# A nanobody against a DUF3850 domain-containing protein

The target is a DUF3850 domain-containing protein from Vibrionaceae.

Target sequence: MNNFTLHEVKIQSVHFTEILAGRKTHEVRLNDRNYQVGDCLNLKEIDDNGDYTGQEMNSQITHVLEGGQYGLAEGWCVLSLANTTPMQGIRLIGYLRDRLQENCDCTEAAYPLIEKAGCTTDDAKRTVEAGRCWVDEANHFLKKIGEGVA

Starting nanobody, numbered sequentially like the target: QVQLQQSGGGLVQAGGSLRLSCAASGRTYDIYIVGWFRQAPGKEREFVGGIDLFYDLFTYADSVRGRFTISRDDAKATVYLQMNSLKPEDTAVYYCATATEYGPVKDPANYDIWGQGTQVTVSS

The two are predicted to dock like this:
């Protein structure tokens, strides 16, 4: 992190939201900062009045396309930014797996109460069985991509 | 079970800097939010800043924006609060917190796991 620079820049809310959602992975900027691959943008969100909203994010520059080509004016650049959507998806899968496991555990713990009330547990057992299969599939997926259960 | 251990803090002159640490242990691989809160004597606990680890999104209270910076070290499962340009008004017990469920970063009611607290005192 010895040679990277952190560039603080303002960004309108509409664009901030698109980067946060993973749909926008670039920035078009006047290259007055000598942006380099490996540098980081600290994107500070502003509203329509130009006031800071209090939200910020960091994104690493992975590529710099210099202007003077492709219709991009001399002195401008397009900055490609690291896409964090795959990691966000991996974290979401882990979160959902844990909630599903808890639901299966809670439902299973309720079997004696269901039986005491004179009801069958057949539907509940099928739901738990299916849920635990999906937990197993999630665990397999996370392990395969290097995200293990700690 | 996630557990939070805080370190840092102490006494500093106005205009000085301190760095607080919040180290997580246990099941730290899940999605979670980390919030920093502070509570001065006789006052309500107030939000200072937070990070949404899922989106890598930082939020700061207006009173600290530009002076305080949150950072993370995933290898150490640690979140830091760098406090610069400290004022006597920043004197409080500072808490880091996280939640077992994903939720809004600003609301203290969303947090169910709290660090032990760290005293920060800023002398005039």
């Amino acid at each position: 992190m010895n040679n990277f620079t952190l560039h603080e820049v303002k960004i309108q809310s509409v664009h901030f939201t698109e980067i946060l959602a993973g749909r926008k992975t670039h920035e078009v900027r006047l290259n007055d900062r000598n942006y380099q691959v490996g540098d980081c943008l600290n994107l500070k969100e502003i509203d329509d009045n130009g006031d800071y909203t209090g939200q910020e994010m960091n994104s690493q520059i992975t590529h710099v396309l210099e202007g003077g080509q492709y219709g991009l004016a001399e002195g401008w650049c397009v900055l490609s930014l690291a896409n964090t959507t795959p990691m966000q998806g991996i974290r979401l899968i882990g979160y959902l797996r844990d909630r599903l496991q808890e639901n299966c555990d809670c439902t299973e713990a309720a079997y004696p109460l269901i039986e005491k009330a004179g009801c069958t547990t057949d539907d509940a057992k099928r739901t738990v069985e299916a849920g635990r299969c999906w937990v197993d599939e999630a665990n397999h997926f996370l392990k395969k991509i290097g995200e293990g259960v700690a | 079970q996630v557990q939070l251990q805080q370190s840092g803090g102490g006494l500093v002159q106005a205009g000085g800097s301190l760095r607080l640490s919040c180290a997580a242990s246990g099941r730290t691989y899940d999605i979670y939010i980390v919030g920093w809160f502070r509570q001065a004597p006789g006052k309500e606990r107030e939000f200072v800043g937070g990070i949404d680890l899922f989106y890598d999104l930082f939020t700061y209270a207006d009173s600290v924006r530009g002076r305080f910076t949150i950072s993370r070290d995933d290898a150490k499962a640690t979140v830091y609060l760098q406090m610069n340009s400290l004022k006597p008004e920043d004197t409080a017990v500072y808490y880091c917190a996280t939640a077992t469920e994903y939720g809004p970063v600003k609301d203290p009611a969303n947090y169910d796991i709290w660090g032990q607290g760290t005293q920060v005192t800023v002398s005039s």

All structures here are computed models, so every effect on binding is a prediction rather than a measurement.

## The nanobody's CDR loops

Problem: The starting nanobody cannot be placed reliably on the target, so its contacts are unknown. What does Y102I in CDR3 do?

Solution: Predicted binding is about the same, and the placement stays uncertain. The starting design remains the current lead.

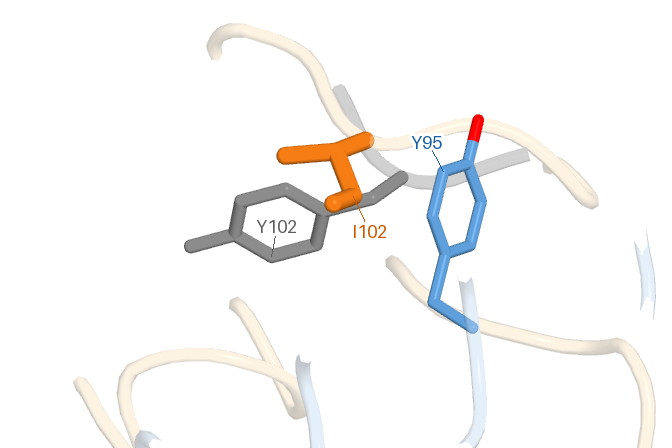
Y102I near target Y95, with the old side chain gray, the new one orange and target residues blue. In every panel, a dashed line is a polar contact in that particular model; the text goes by what most predictions agree on, which may be fewer bonds.

Problem: How does Y29N+I31L+F58W, which removes an aromatic ring from CDR1 and enlarges one in CDR2, compare?

Solution: It is a poorer predicted binder and is dropped. With no trustworthy pose, contacts cannot explain why.

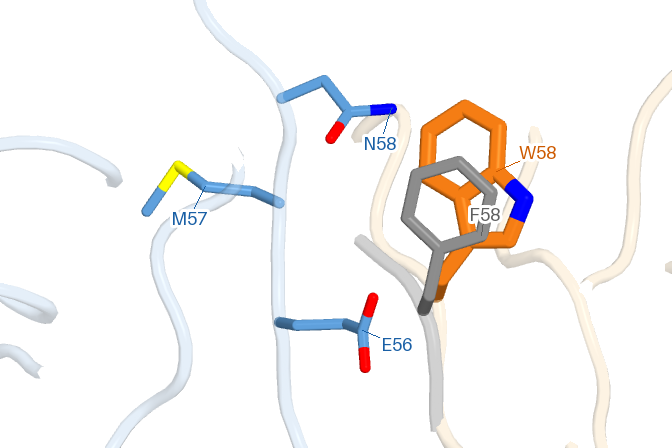
F58W with target E56, M57 and N58.

Problem: D56E keeps a negative charge in CDR2 but lengthens the side chain. Does that matter?

Solution: Predicted binding is weaker, so D56 stays. The pose remains unresolved, though the result suggests that charge alone is not enough here.

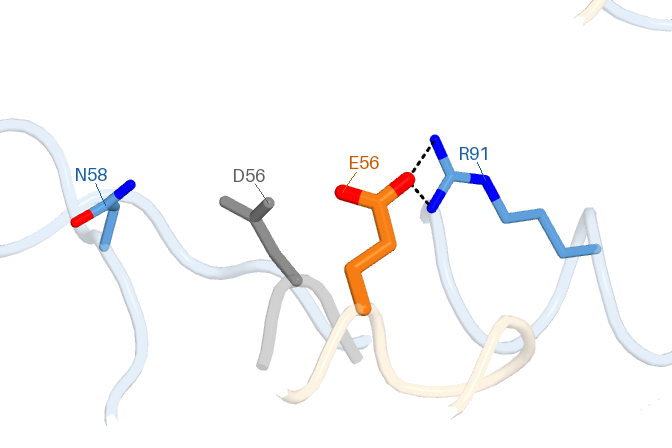
D56E with target N58 and R91.

Problem: What follows from R27P+Y55L+L57F, one mutation in CDR1 and two in CDR2?

Solution: The variant is inferior by the computed score and is set aside. Its placement is uncertain, and no single mutation can be blamed.

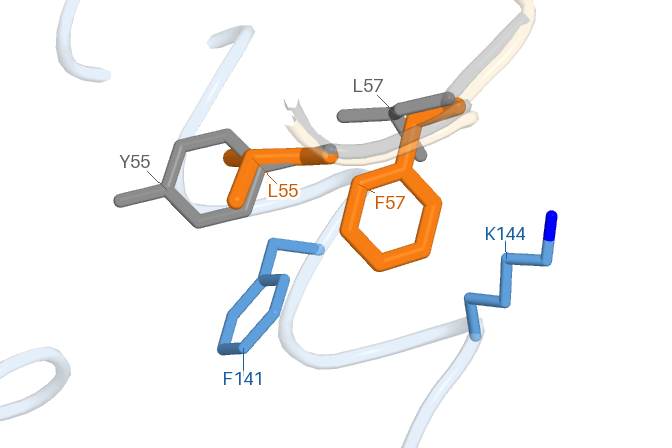
L57F and Y55L, overlaid with target F141 and K144.

Problem: Y29G+I31P+F54H alters backbone flexibility in CDR1 and puts a more polar ring in CDR2. How does it fare?

Solution: This is a poorer predicted binder, again without a dependable pose to interpret. The current lead is unchanged.

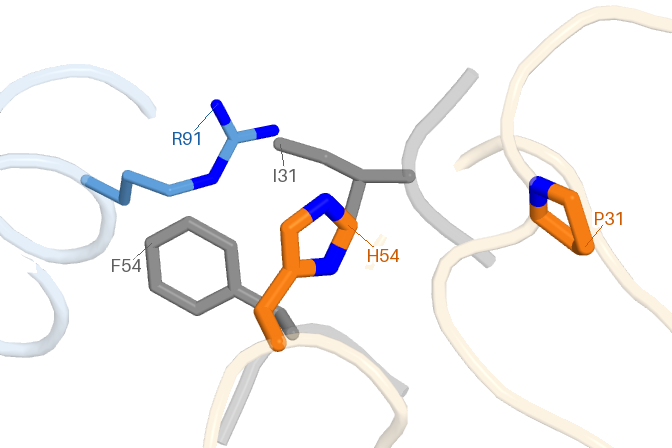
F54H and I31P, overlaid with target R91.

Problem: What happens when Y55R replaces a CDR2 aromatic, whose contacts are unknown, with a long, positive side chain?

Solution: Predicted binding is stronger, and this becomes the current lead. A credible pose emerges, with R55 against L20 in a target helix. Arginine may suit the spot because its hydrocarbon stem can cover leucine while its charged tip stays in water.

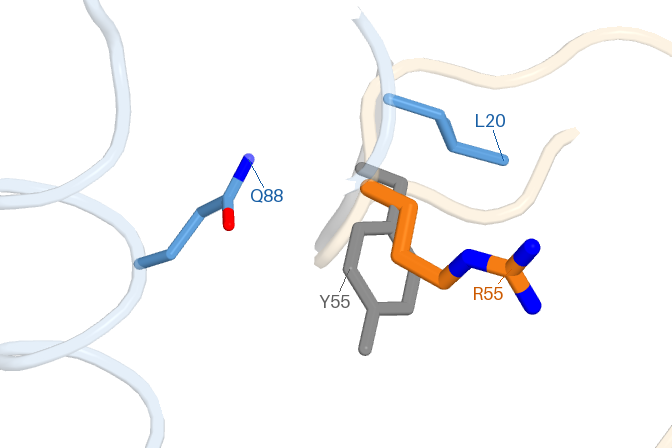
Y55R with target L20 and Q88.

## Around CDR2

Problem: Binder L57 nestles against target F16, L20 and Q55. Can methionine take its place in L57M?

Solution: Predicted binding is much weaker, and the pose is no longer reliable, so L57 stays. Both residues are hydrophobic, which suggests that this patch needs leucine's compact, branched shape.

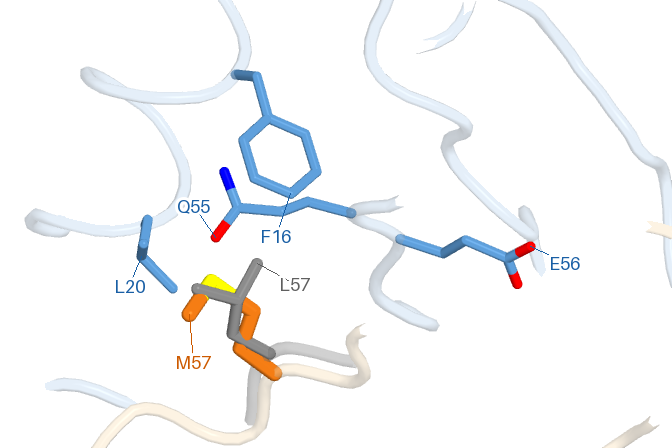
L57M with target F16, L20, Q55 and E56.

Problem: Binder Y32 lies against target R91 and Y95 and hydrogen-bonds to their backbone. Binder D56 grazes target E56, M57 and N58, while L57 covers its hydrophobic patch. What does Y32W+D56K+L57N do?

Solution: The variant is a far poorer predicted binder and is discarded. It has no dependable placement. Losing the tyrosine hydroxyl, reversing a charge or making position 57 polar could each contribute.

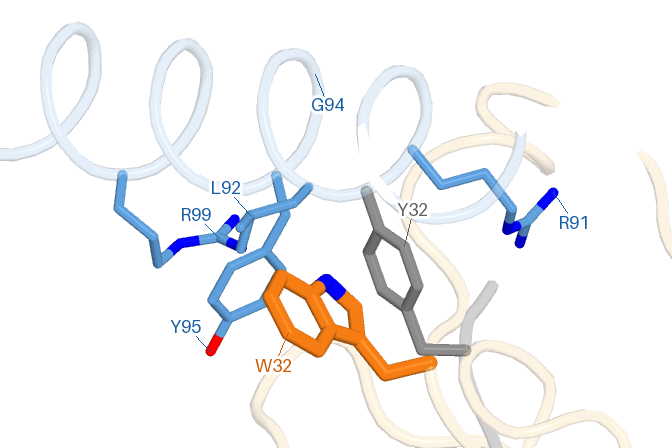
Y32W, overlaid with target R91, L92, G94, Y95 and R99.

## CDR3, CDR1 and the target's helical face

Problem: The backbone of binder T100, in CDR3, hydrogen-bonds to target R99. What is the effect of removing a methyl group with T100S?

Solution: Predicted binding is essentially unchanged, and T100 is retained. S100 makes no lasting contact, so that hydrogen bond probably contributes little.

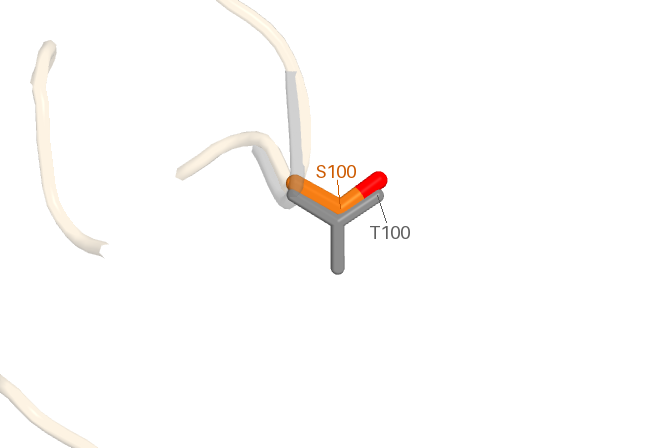
An overlay of T100S, with no target residue close enough to be drawn.

Problem: Binder Y29 rests against target R97. How does the smaller side chain of Y29L perform?

Solution: The two designs are about level by the computed score, so the current lead stands. L29 has no consistent partner, and binder D30 now lies near target E102, another negative residue. The tyrosine contact seems dispensable.

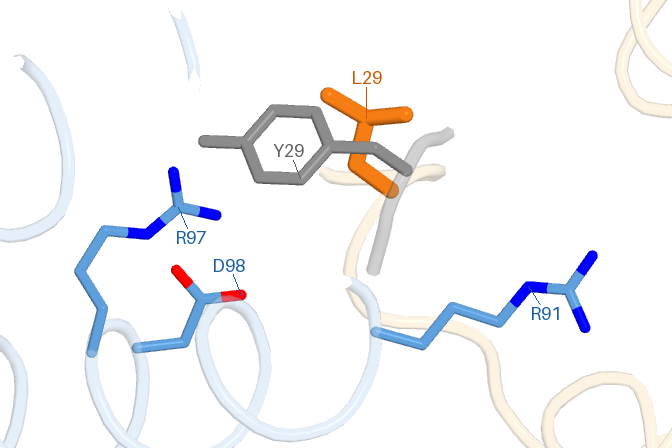
Y29L with target R91, R97 and D98.

Problem: Besides Y29 on target R97, binder F58 lies against target E56 and pairs with its backbone, and binder E101 brushes target Y95. What comes of Y29F+F58Y+E101R?

Solution: It is a comparable predicted binder and is not adopted. F29 only skims target D98, and R101 has no stable contact. Y58 loses the packing but keeps the backbone hydrogen bond to the target strand, which may be the more important interaction.

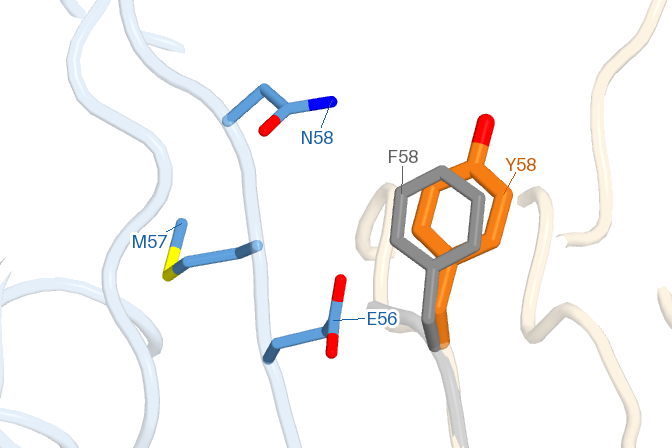
F58Y with target E56, M57 and N58.

Problem: Binder D30 sits near target D98, and both are negative. What does D30S change?

Solution: The variant is a better predicted binder and takes over as the current lead. S30 settles against target Y95. A small, neutral side chain probably relieves repulsion from this acidic part of the helix.

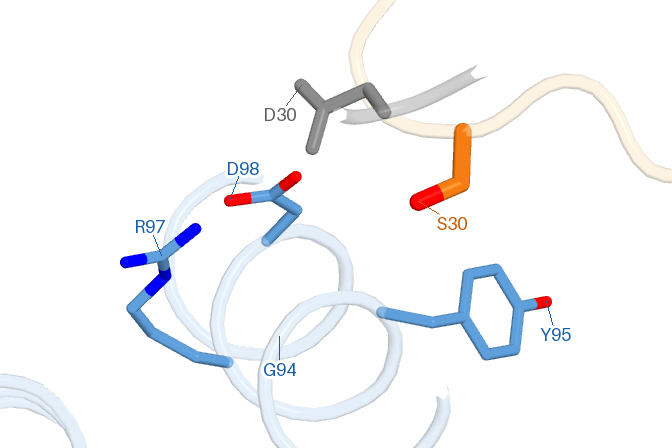
D30S with target G94, Y95, R97 and D98.

Problem: In the current lead, binder Y29 touches target D98 and E102. How does a positive charge, Y29R, fare there?

Solution: Predicted binding stays about the same, and the mutation is not kept in this round. R29 ends up near target R97, also positive, which may offset any attraction to the acidic residues.

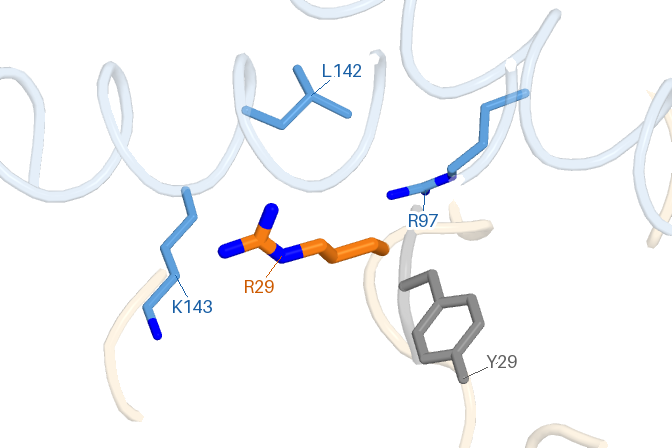
Y29R, overlaid with target R97, L142 and K143.

## CDR1 and CDR2 across the interface

Problem: Binder Y32 contacts target Y95, F54 contacts target L92 and Y95, and L57 contacts target F16, L20 and Q55. What is the result of Y32T+F54Y+L57Y?

Solution: The variant is far inferior by the computed score and is dropped. It can no longer be placed with confidence. A bulky tyrosine at 57 is a plausible cause, given the sensitivity to methionine, but the other mutations may share the blame.

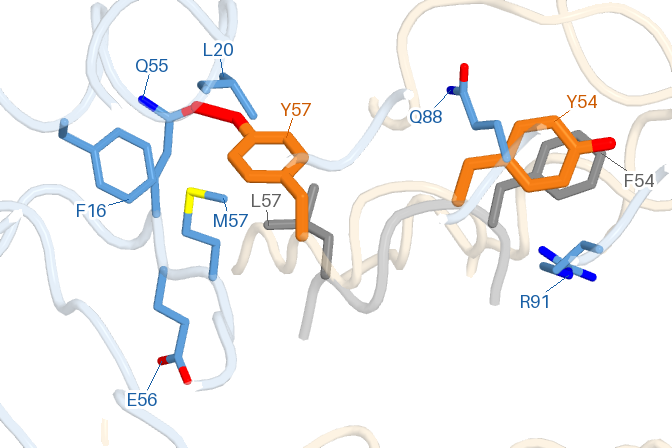
L57Y and F54Y with target F16, L20, Q55, Q88 and R91 among the surrounding residues.

Problem: Binder Y29 touches target D98 and E102, F54 touches target L92 and Y95, and Y102 has no regular partner. What does Y29R+F54L+Y102P do?

Solution: Predicted binding is stronger, and all three mutations enter the current lead. L54 fits against target Q88, R91, L92 and Y95, and its backbone hydrogen-bonds to R91. R29 touches target D98 while staying near R97, and P102 makes no persistent contact.

Elsewhere, binder S30 gains a hydrogen bond to target E102, the I31 backbone gains one to target Y95, and R55 reaches target Q88. The smaller leucine may let the loops seat more closely on the helix. Y29R alone was neutral, but F54L and Y102P are not tested separately, so the credit cannot be assigned.

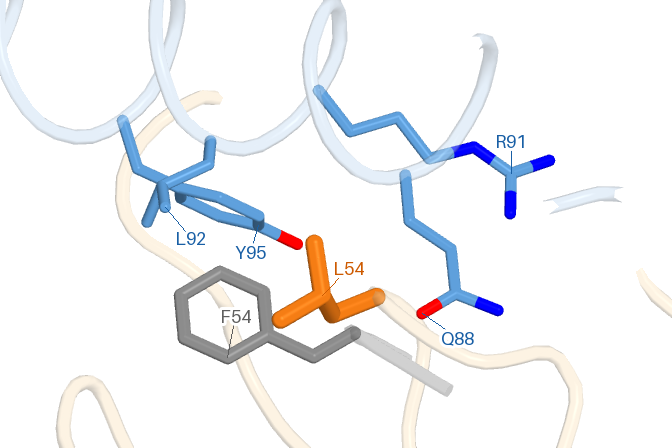
F54L with target Q88, R91, L92 and Y95.

Problem: Binder D56 now forms a salt bridge with target R91. What happens with an aromatic ring there, D56F?

Solution: This is a much poorer predicted binder, so D56 stays. F56 lies against target T84, M87 and Q88, but the salt bridge is gone. So are the contact of R29 with target D98 and the hydrogen bonds from S30 to target E102 and from L54 to target R91. The charge pair probably helps hold both loops in position.

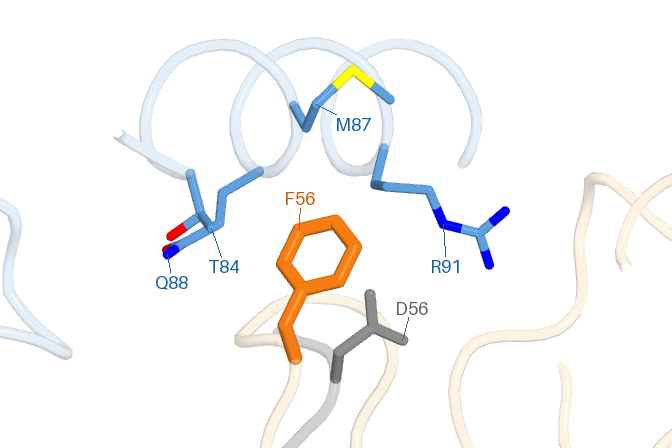
D56F with target T84, M87, Q88 and R91.

Problem: The backbones of binder L53 and L54 hydrogen-bond to target R91, L54 covers the neighboring helix surface, and D56 pairs with R91's charge. How does L53S+L54I+D56S compare?

Solution: Predicted binding is far weaker, and the current lead is retained. S53 only grazes target R91, and S56 only grazes target M57. I54 still touches target Q88, R91 and L92 but loses Y95, while binder R29 loses target D98. The likely cause is the combined loss of both backbone hydrogen bonds and the salt bridge to R91.

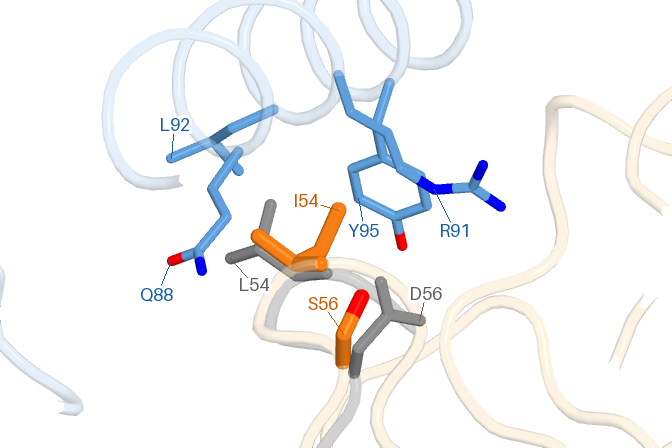
L54I and D56S with target Q88, R91, L92 and Y95.

## What the target wants from a binder

The best design carries Y29R+D30S+F54L+Y55R+Y102P. It is a far better predicted binder than the start, although its modeled interface is only moderately confident.

Final sequence: QVQLQQSGGGLVQAGGSLRLSCAASGRTRSIYIVGWFRQAPGKEREFVGGIDLLRDLFTYADSVRGRFTISRDDAKATVYLQMNSLKPEDTAVYYCATATEPGPVKDPANYDIWGQGTQVTVSS

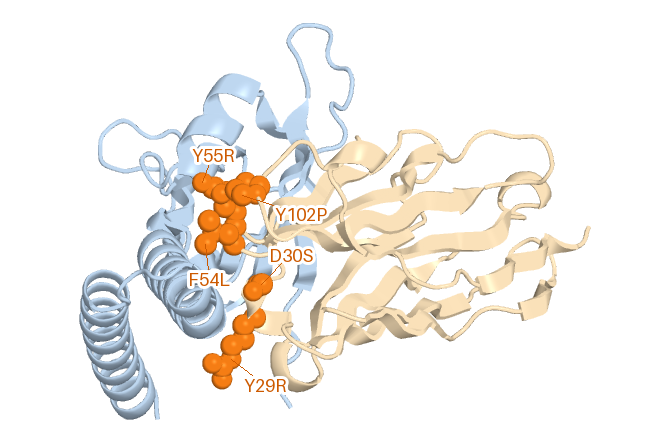
The final complex, with the target pale blue, the binder pale orange and side chains that differ from the start as orange spheres.

The predictions favor an interface carried by CDR2. Around target R91, they favor a short acidic side chain at binder position 56 and leucines at 53 and 54, whose backbones supply hydrogen bonds. The target's F16 and L20 patch suits leucine at 57, with arginine at 55 spanning target L20 and Q88. Binder F58 and framework Y60 add backbone pairing with target E56 and G54.

In CDR1, the models favor a small, neutral, polar residue at 30 near target D98 and E102, and retain I31 and Y32 beside target Y95. Position 29 appears tolerant, and the CDR3 positions tested show little direct role.

The predictions argue against a negative charge at 30 and against replacing D56 or L57, where even the conservative changes to glutamate and methionine weaken modeled binding.